# Designing a nanobody against bacterial multiphosphoryl transfer protein

Target, multiphosphoryl transfer protein (possibly a single domain): MFQLSVQDIHPGEKAGDKEEAIRQVAAALVQAGNVAEGYVNGMLAREQQTSTFLGNGIAIPHGTTDTRDQVLKTGVQVFQFPEGVTWGDGQVAYVAIGIAASSDEHLGLLRQLTQY

Starting nanobody, numbered sequentially along the chain: QVQLVESGGGSVQAGGSLRLSCAASGNISDFITMGWFRQGPGKEREGVASILVKIRSAYYTDSVKGRFTISQDNAKNTIYLQMNSLKPEDTAMYFCAGLQLLESSRDGISIVLYWGRGTQVTVSS

Predicted complex (target, then binder):
């Protein structure tokens, strides 16, 4: 199980657009020691390649594979945006999970697990 | 894997109350967030209420603030939605959802979103 501390969870946040949200998430990743300062540029570039919106109000901003050596420690920072953040194409994120991972492994995407 | 099972749906008159339960087959402290979504007839699924499980911080969509309350009972591995002052507009299938992050052996992260099968809430005028 991936373990988070309360310092990795940021409730009640606001952002005017997805770029502002990504910069907030990147700053938290830096402050937690997960990434170097330049990782934010990889996160913004990754978002422009294809949206990191998973659906159901959840986005997973993360860096391009060529910024993986700026990952100092694997981790995540969870942001809750109660008022929502527009994530393009009419999509709205209420949770952004900023991901610092140094592996080329595809980030998981079990978007729905149905037992019925 | 984890199963989420909702209960407590039903029919009530406007102004009434219902309490939904979502029992998890695993430890709810393993979730980052859990919450309630609803889908009305001909509408897209929308978020209703959610809770950051570790810190018990709740938030609500504007249309239910002051009327609905999400809560959790870690000992019973259950979250609840207390719905008061119900309106016909609250008529929907209500789904419980939970989000987990799993470690990969390759220093990666997997994101798993679990859904319940839903429970119907019908509010008549």
């Amino acid at each position: 199980m991936f373990q988070l501390s309360v310092q990795d969870i940021h409730p009640g946040e606001k952002a005017g657009d997805k770029e502002e949200a990504i910069r907030q998430v990147a700053a938290a990743l830096v402050q937690a020691g997960n990434v170097a300062e330049g990782y934010v540029n990889g996160m913004l570039a990754r978002e422009q390649q294809t949206s990191t919106f998973l659906g159901n109000g959840i986005a997973i901003p993360h860096g391009t594979t060529d910024t993986r050596d700026q990952v100092l420690k694997t981790g995540v920072q969870v942001f809750q945006f109660p008022e929502g953040v527009t994530w393009g194409d009419g999509q709205v994120a209420y949770v952004a999970i900023g991901i610092a991972a140094s592996s080329d492994e595809h980030l998981g995407l079990l978007r729905q697990l149905t037992q019925y | 894997q984890v199963q989420l099972v909702e209960s407590g749906g039903g029919s009530v008159q406007a102004g009434g109350s219902l309490r939904l339960s979502c029992a998890a087959s695993g430890n709810i402290s393993d979730f980052i967030t859990m919450g309630w979504f609803r889908q009305g007839p001909g509408k897209e699924r929308e978020g209703v209420a959610s809770i950051l499980v570790k810190i018990r911080s709740a938030y609500y969509t504007d249309s239910v603030k002051g009327r609905f309350t999400i809560s959790q009972d870690n000992a019973k591995n259950t979250i609840y939605l207390q719905m008061n002052s119900l309106k016909p507009e609250d008529t929907a299938m209500y789904f419980c959802a939970g989000l987990q992050l799993l470690e990969s052996s390759r220093d990666g992260i997997s994101i798993v979103l679990y859904w319940g099968r839903g429970t119907q809430v019908t509010v008549s005028s």

Every structure and binding outcome described here is a computed prediction, not a measurement.

## Round 1: L52A/K54R

With L52A/K54R in CDR2, the nanobody is predicted to bind far worse than the starting design. Originally, L52 rests against target I9, P11 and Q80, while K54 lies along target S5, V6 and I9 and hydrogen-bonds to the backbone of L4. The variant cannot be placed reliably. Alanine may leave a hydrophobic gap, but either change could be responsible.

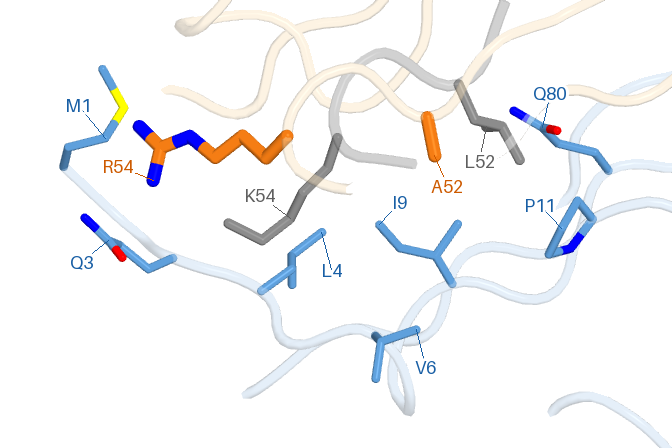
L52A/K54R near target L4, I9, P11 and Q80, with old side chains gray, new ones orange and target residues blue. Here and below, any dashes link polar atoms that lie close in one sampled model; the text goes by what most predictions agree on, which may be fewer bonds.

## Round 2: I32F/L52M

I32F/L52M is also predicted to bind far worse than the start. In CDR1, I32 contacts target L4 and V78, and the variant has no dependable pose for comparison. Both changes stay hydrophobic, which suggests that shape matters: phenylalanine is bulkier than isoleucine, and methionine lacks leucine's branch.

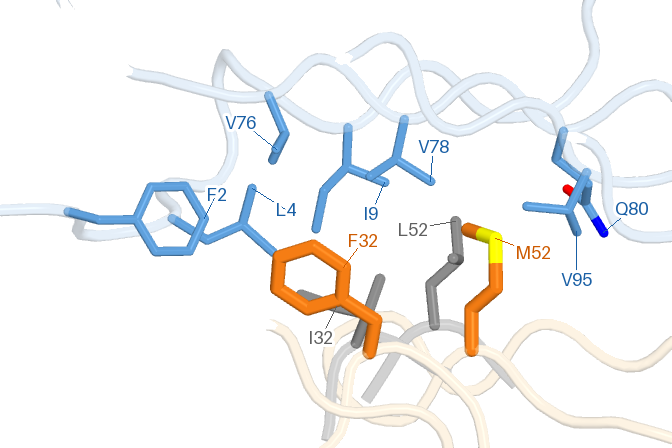
I32F/L52M among target L4, I9, V78 and Q80.

## Round 3: I55Y/Y59F

The CDR2 pair I55Y/Y59F is predicted to bind worse. In the starting design, I55 meets target V6 and P11, and Y59 meets target Q80 and P82. The variant's placement is uncertain, so its contacts cannot show whether the added ring or the missing hydroxyl matters more.

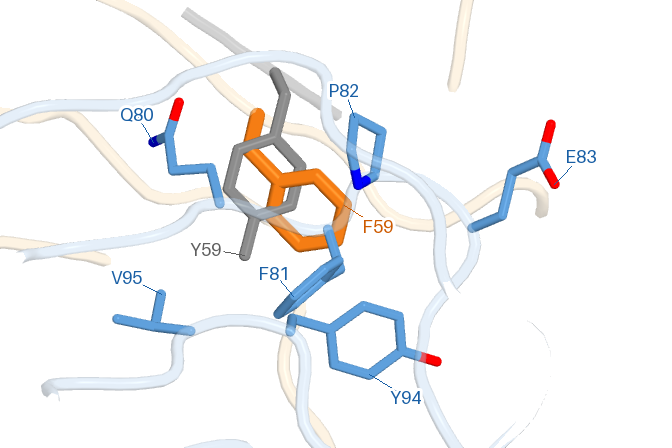
Y59F beside target Q80, P82 and Y94.

## Round 4: L52V/L99N/G108S

Predicted binding is far worse for L52V/L99N/G108S. In CDR3, L99 normally sits against target I58 and I97, while G108 only grazes target A101 and S103. No trustworthy pose emerges. Shortening L52 and bringing a polar amide toward two isoleucines could each weaken hydrophobic packing.

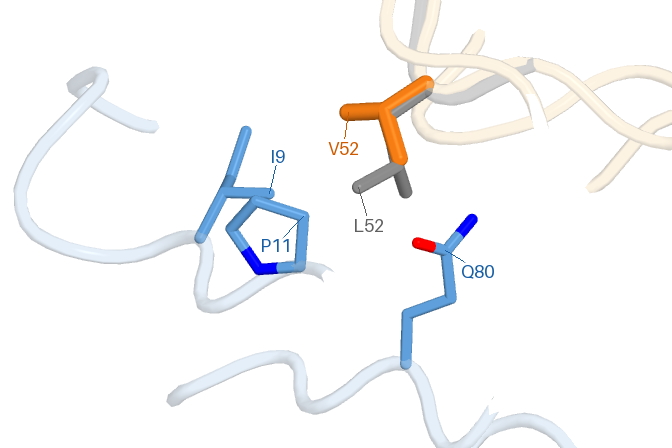
L52V laid onto the earlier design's pose, near target I9, P11 and Q80.

## Round 5: A58P/D107G

A58P/D107G is predicted to bind better and becomes the running best. In CDR2, A58 has no steady contact and P58 only brushes target Q80, but neighboring S57 gains a backbone hydrogen bond to that glutamine. Binder I55 also picks up target I9, and framework F37 reaches target N56.

In CDR3, G107 gives up the aspartate's hydrogen bonds to target T74 and S102. Proline may steady CDR2, or glycine may let CDR3 settle more comfortably; the pair does not separate these possibilities.

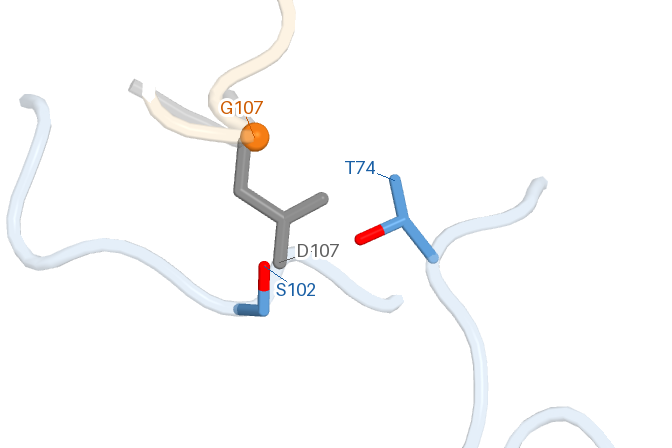
D107G next to target T74 and S102.

## Round 6: L52S/G107P

Adding L52S/G107P gives a design predicted to bind far worse than the running best. It has no reliable pose. Small, polar serine probably cannot replace leucine against target I9 and P11. Proline also restricts the backbone where G107 skims target T74 and A101 through S103, which may distort the loop.

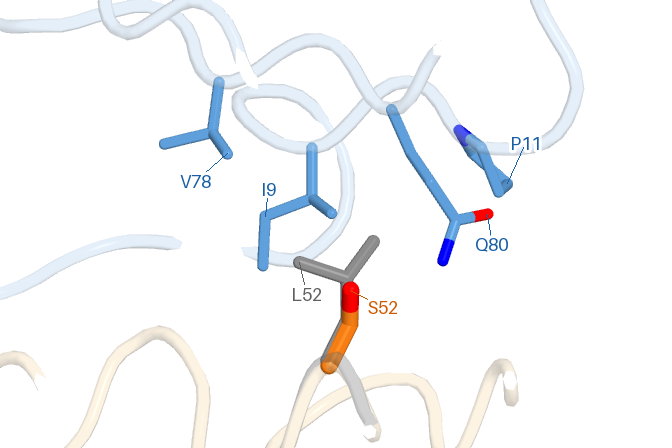
L52S superimposed on the earlier design's pose, with target I9, P11, V78 and Q80.

## Round 7: I32V/L113F

I32V/L113F is predicted to bind better, and both changes carry forward. The smaller V32 keeps the contacts with target L4 and V78. In CDR3, binder L113 makes backbone hydrogen bonds with target R111 and L113; F113 instead bonds with the backbone of target Q112 and lies against N56 and I58. A broad ring may cover this patch more fully, although valine could share the credit. Binder L52 loses its contact with target P11.

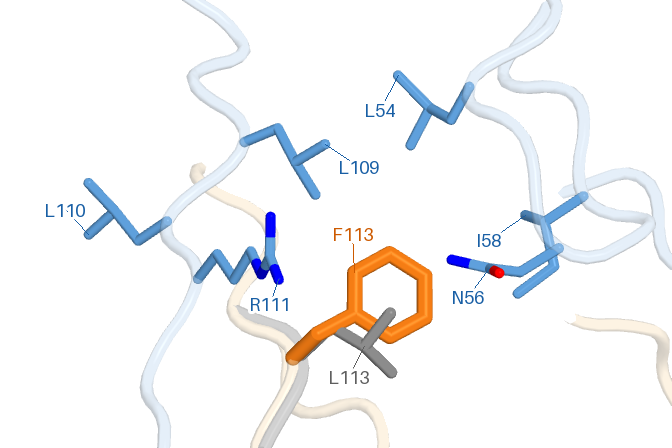
L113F among target N56, I58, L110 and R111.

## Round 8: G107R/I111L

The CDR3 changes G107R/I111L are predicted to make binding far worse. G107 now has a backbone hydrogen bond with target S102, which arginine loses. Binder I111 contacts target L54 and I60; leucine loses both, along with a backbone bond to target L110, keeping the one to G108. Binder L99 also leaves target I58 and I97. Moving a side-chain branch or stiffening the glycine position may unsettle much of the loop.

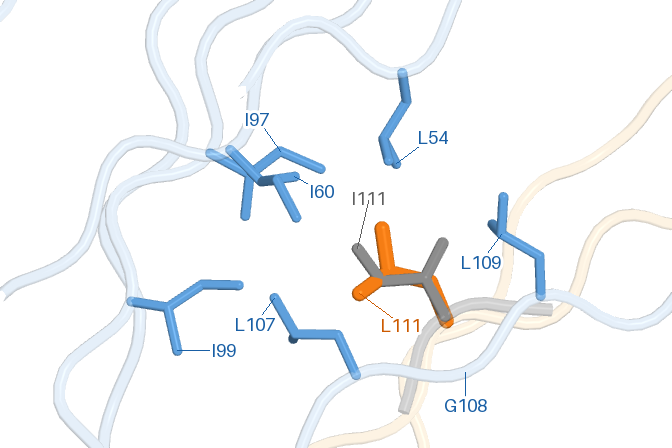
I111L near target L54, I60, I97 and G108.

## Round 9: T33F/F113W

With T33F/F113W, the nanobody is predicted to bind worse. In CDR1, F33 reaches target V95, whereas threonine has no steady partner. W113 keeps target N56 and I58, adds L110 and shifts its backbone bond from Q112 to R111. Framework R45 gains a hydrogen bond to target N56.

However, binder L99 loses target I58, and G107 loses its bond with target S102. The larger rings may gain local contact at the expense of fit elsewhere.

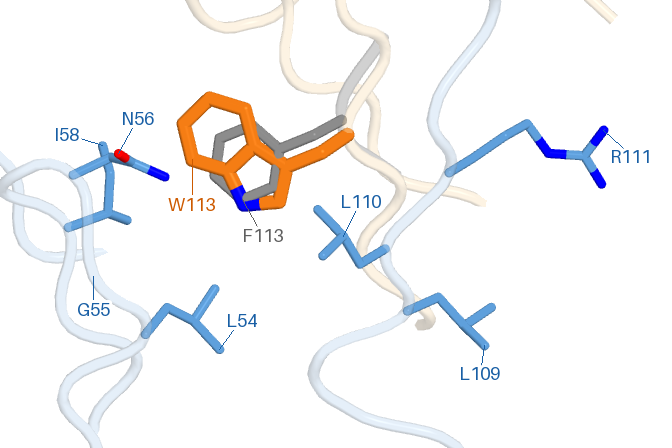
F113W beside target N56, I58, L110 and R111.

## Round 10: L101Y/R106Y

L101Y/R106Y, both in CDR3, is predicted to bind far worse. Y101 still touches target F2 and V76 but lacks leucine's backbone hydrogen bond with F2. Y106 only grazes target E105, where arginine rests. Binder I109 gains target A101, while binder K54 and I111 lose target S5 and L54, respectively. A plausible reading is that the ring at 101 pushes the paired backbones apart.

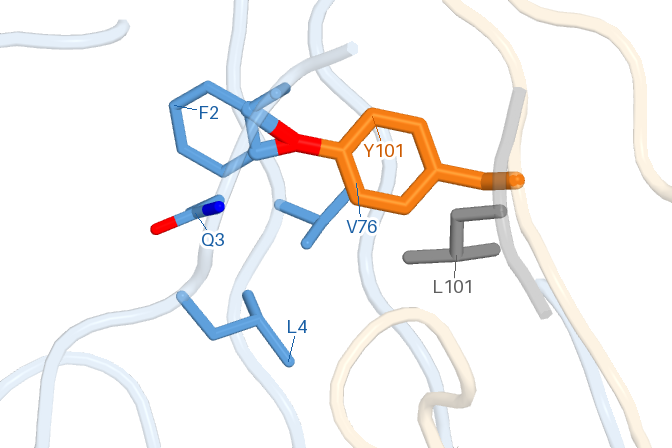
L101Y with target F2, L4 and V76.

## Round 11: L101M/Y114F

The prediction for L101M/Y114F is worse binding. M101 preserves the backbone bond with target F2 and the contacts with F2 and V76, and adds L4. At the end of CDR3, Y114 only brushes target Q112, whereas F114 meets target Q115. Binder L52 regains target P11. These contacts do not explain the decline.

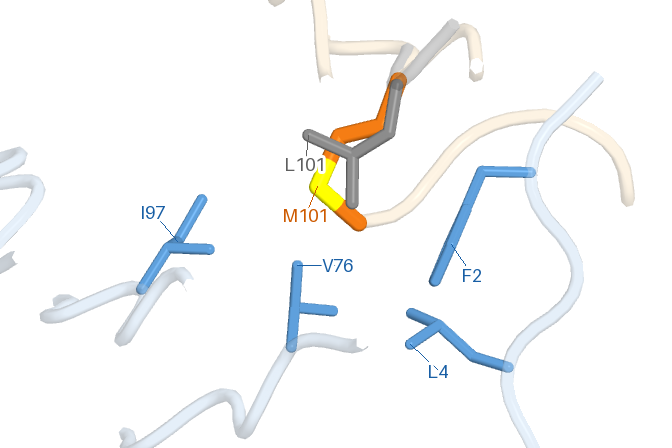
L101M among target F2, L4, V76 and I97.

## Round 12: K54R/L101D

K54R/L101D is predicted to bind far worse. No dependable pose remains to compare with K54's hold on target L4 through V6 and I9. Aspartate would bring a charge to the site where L101 meets target F2 and V76, and shedding water there is probably costly. K54R may contribute too.

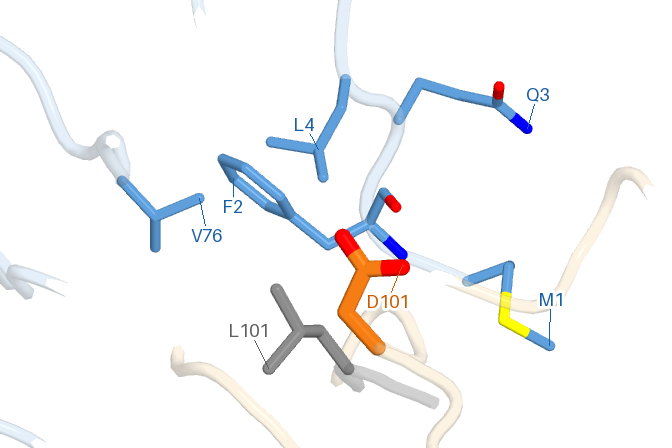
L101D laid onto the earlier design's pose, near target F2, L4 and V76.

## Round 13: P58R/F113Y

The design carrying P58R/F113Y is predicted to bind worse. R58, like proline, makes only glancing contact with target Q80. Y113 stays against target N56 and I58 but loses the backbone bond with Q112. That loss, or the removal of proline's rigidity, may account for the result.

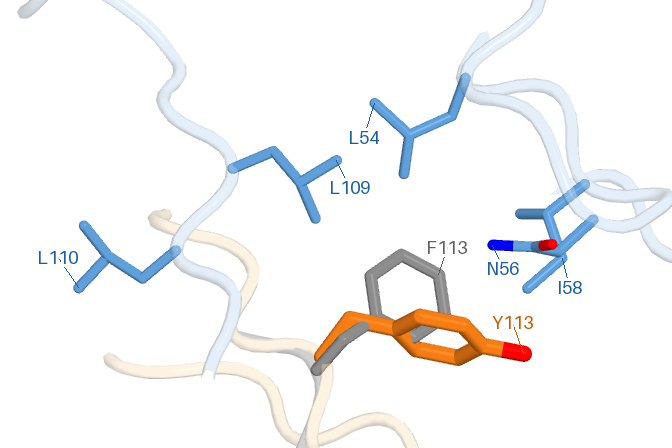
F113Y beside target L54, N56 and I58.

## Round 14: T33L/I55V/R106Y

T33L/I55V/R106Y is predicted to bind better and takes over as the running best. L33 adds a hydrophobic contact with target V95, and V55 retains target V6, I9 and P11. Y106 trades arginine's contact with target E105 for a backbone hydrogen bond to S103.

Elsewhere, binder L52 gains target I9 and P11, and L101 gains target L4. Binder K54 loses its hydrogen bond, L99 loses target I58, and W115 loses target N56. Improved hydrophobic fit may outweigh these losses, though no change is isolated. R106Y also appears in round 10, so a losing combination need not rule out each of its parts.

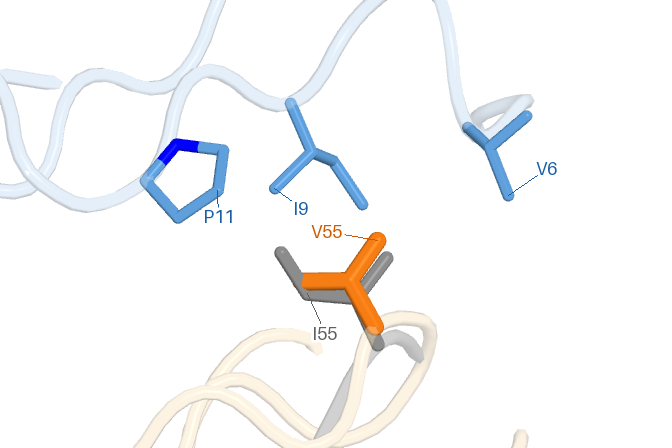
I55V next to target V6, I9 and P11.

## Round 15: L52I/L99R/I109Y

Predicted binding becomes far worse with L52I/L99R/I109Y. In the running best, L52 covers target I9, P11 and Q80, L99 touches target I97, and I109 in CDR3 nestles among target F2, T74, V76 and I99. The variant cannot be positioned with confidence. Altered branching, a charge and a bulky ring could each disturb these largely nonpolar sites.

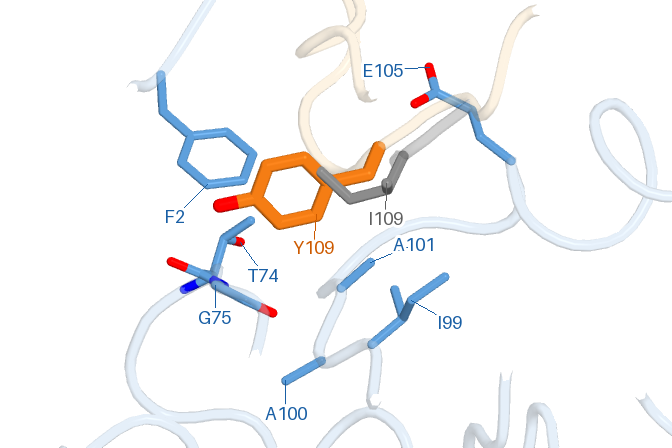
I109Y superimposed on the earlier design's pose, with target F2, T74 and I99.

## Round 16: K54L/Y106S/S110K

K54L/Y106S/S110K is predicted to bind about as well as the running best, which stays in place. Leucine at binder position 54 keeps target L4 but drops S5, V6 and I9. Binder S106 hydrogen-bonds to target E105, replacing the backbone bond to S103. In CDR3, K110 leans on target H106, which serine only skims. The gains and losses may cancel, or each may matter little.

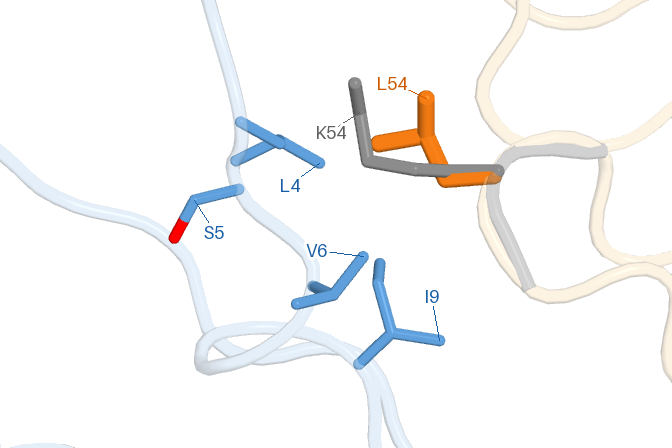
K54L alongside target L4, S5, V6 and I9.

## Round 17: Y106L/S110N/F113Y

Y106L/S110N/F113Y leaves predicted binding about the same and is not carried forward. Binder L106 exchanges the bond to target S103 for contact with E105, and N110 remains marginal near target H106. Y113 keeps target I58 and L110, loses N56 and gains a backbone bond with R111. Tyrosine thus seems tolerable here, which cautions against blaming it alone for round 13.

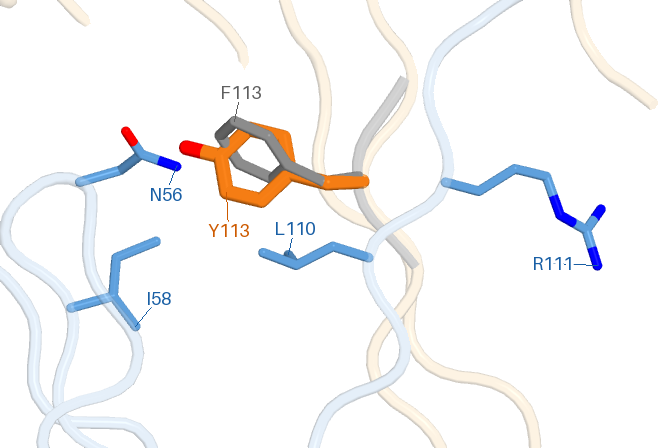
F113Y among target N56, I58, L110 and R111.

## The overall best design

The round 14 design, carrying I32V/T33L/I55V/A58P/R106Y/D107G/L113F, is predicted to bind far better than the start and has a confidently modelled interface.

Its sequence: QVQLVESGGGSVQAGGSLRLSCAASGNISDFVLMGWFRQGPGKEREGVASILVKVRSPYYTDSVKGRFTISQDNAKNTIYLQMNSLKPEDTAMYFCAGLQLLESSYGGISIVFYWGRGTQVTVSS

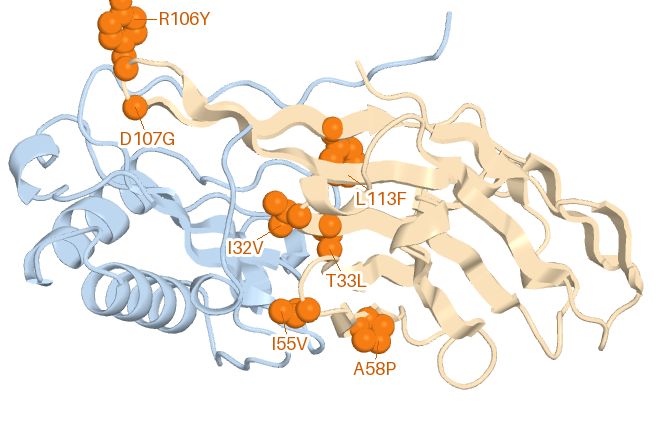
The final complex, with the target pale blue, the binder pale orange and side chains that differ from the start as orange spheres.

## What this target wants from a binder

The predictions favor closely fitted aliphatic side chains in CDR3: L99 against target I97, L101 against target F2, L4 and V76, I109 against target F2, T74, V76 and I99, and I111 against target L54 and I60. They also favor keeping L101's backbone bond with F2, and a single aromatic ring at binder 113 over target I58 and L110.

In the other loops, they favor L52 and V55 at the target's I9 and P11 patch, V32 against target L4 and V78, and L33 against target V95. Binder P58 and G107 are favored together, perhaps for loop shape, while positions 106 and 110 accept varied chemistry.

The predictions argue against polar or charged replacements at binder 99 and 101, added rings at 32, 33, 55, 101 and 109, and replacing L52 or I111, even with an isomer. Because every round combines changes, these preferences remain inferences, but together they suggest that matching the target's hydrophobic shape matters more than adding bulk.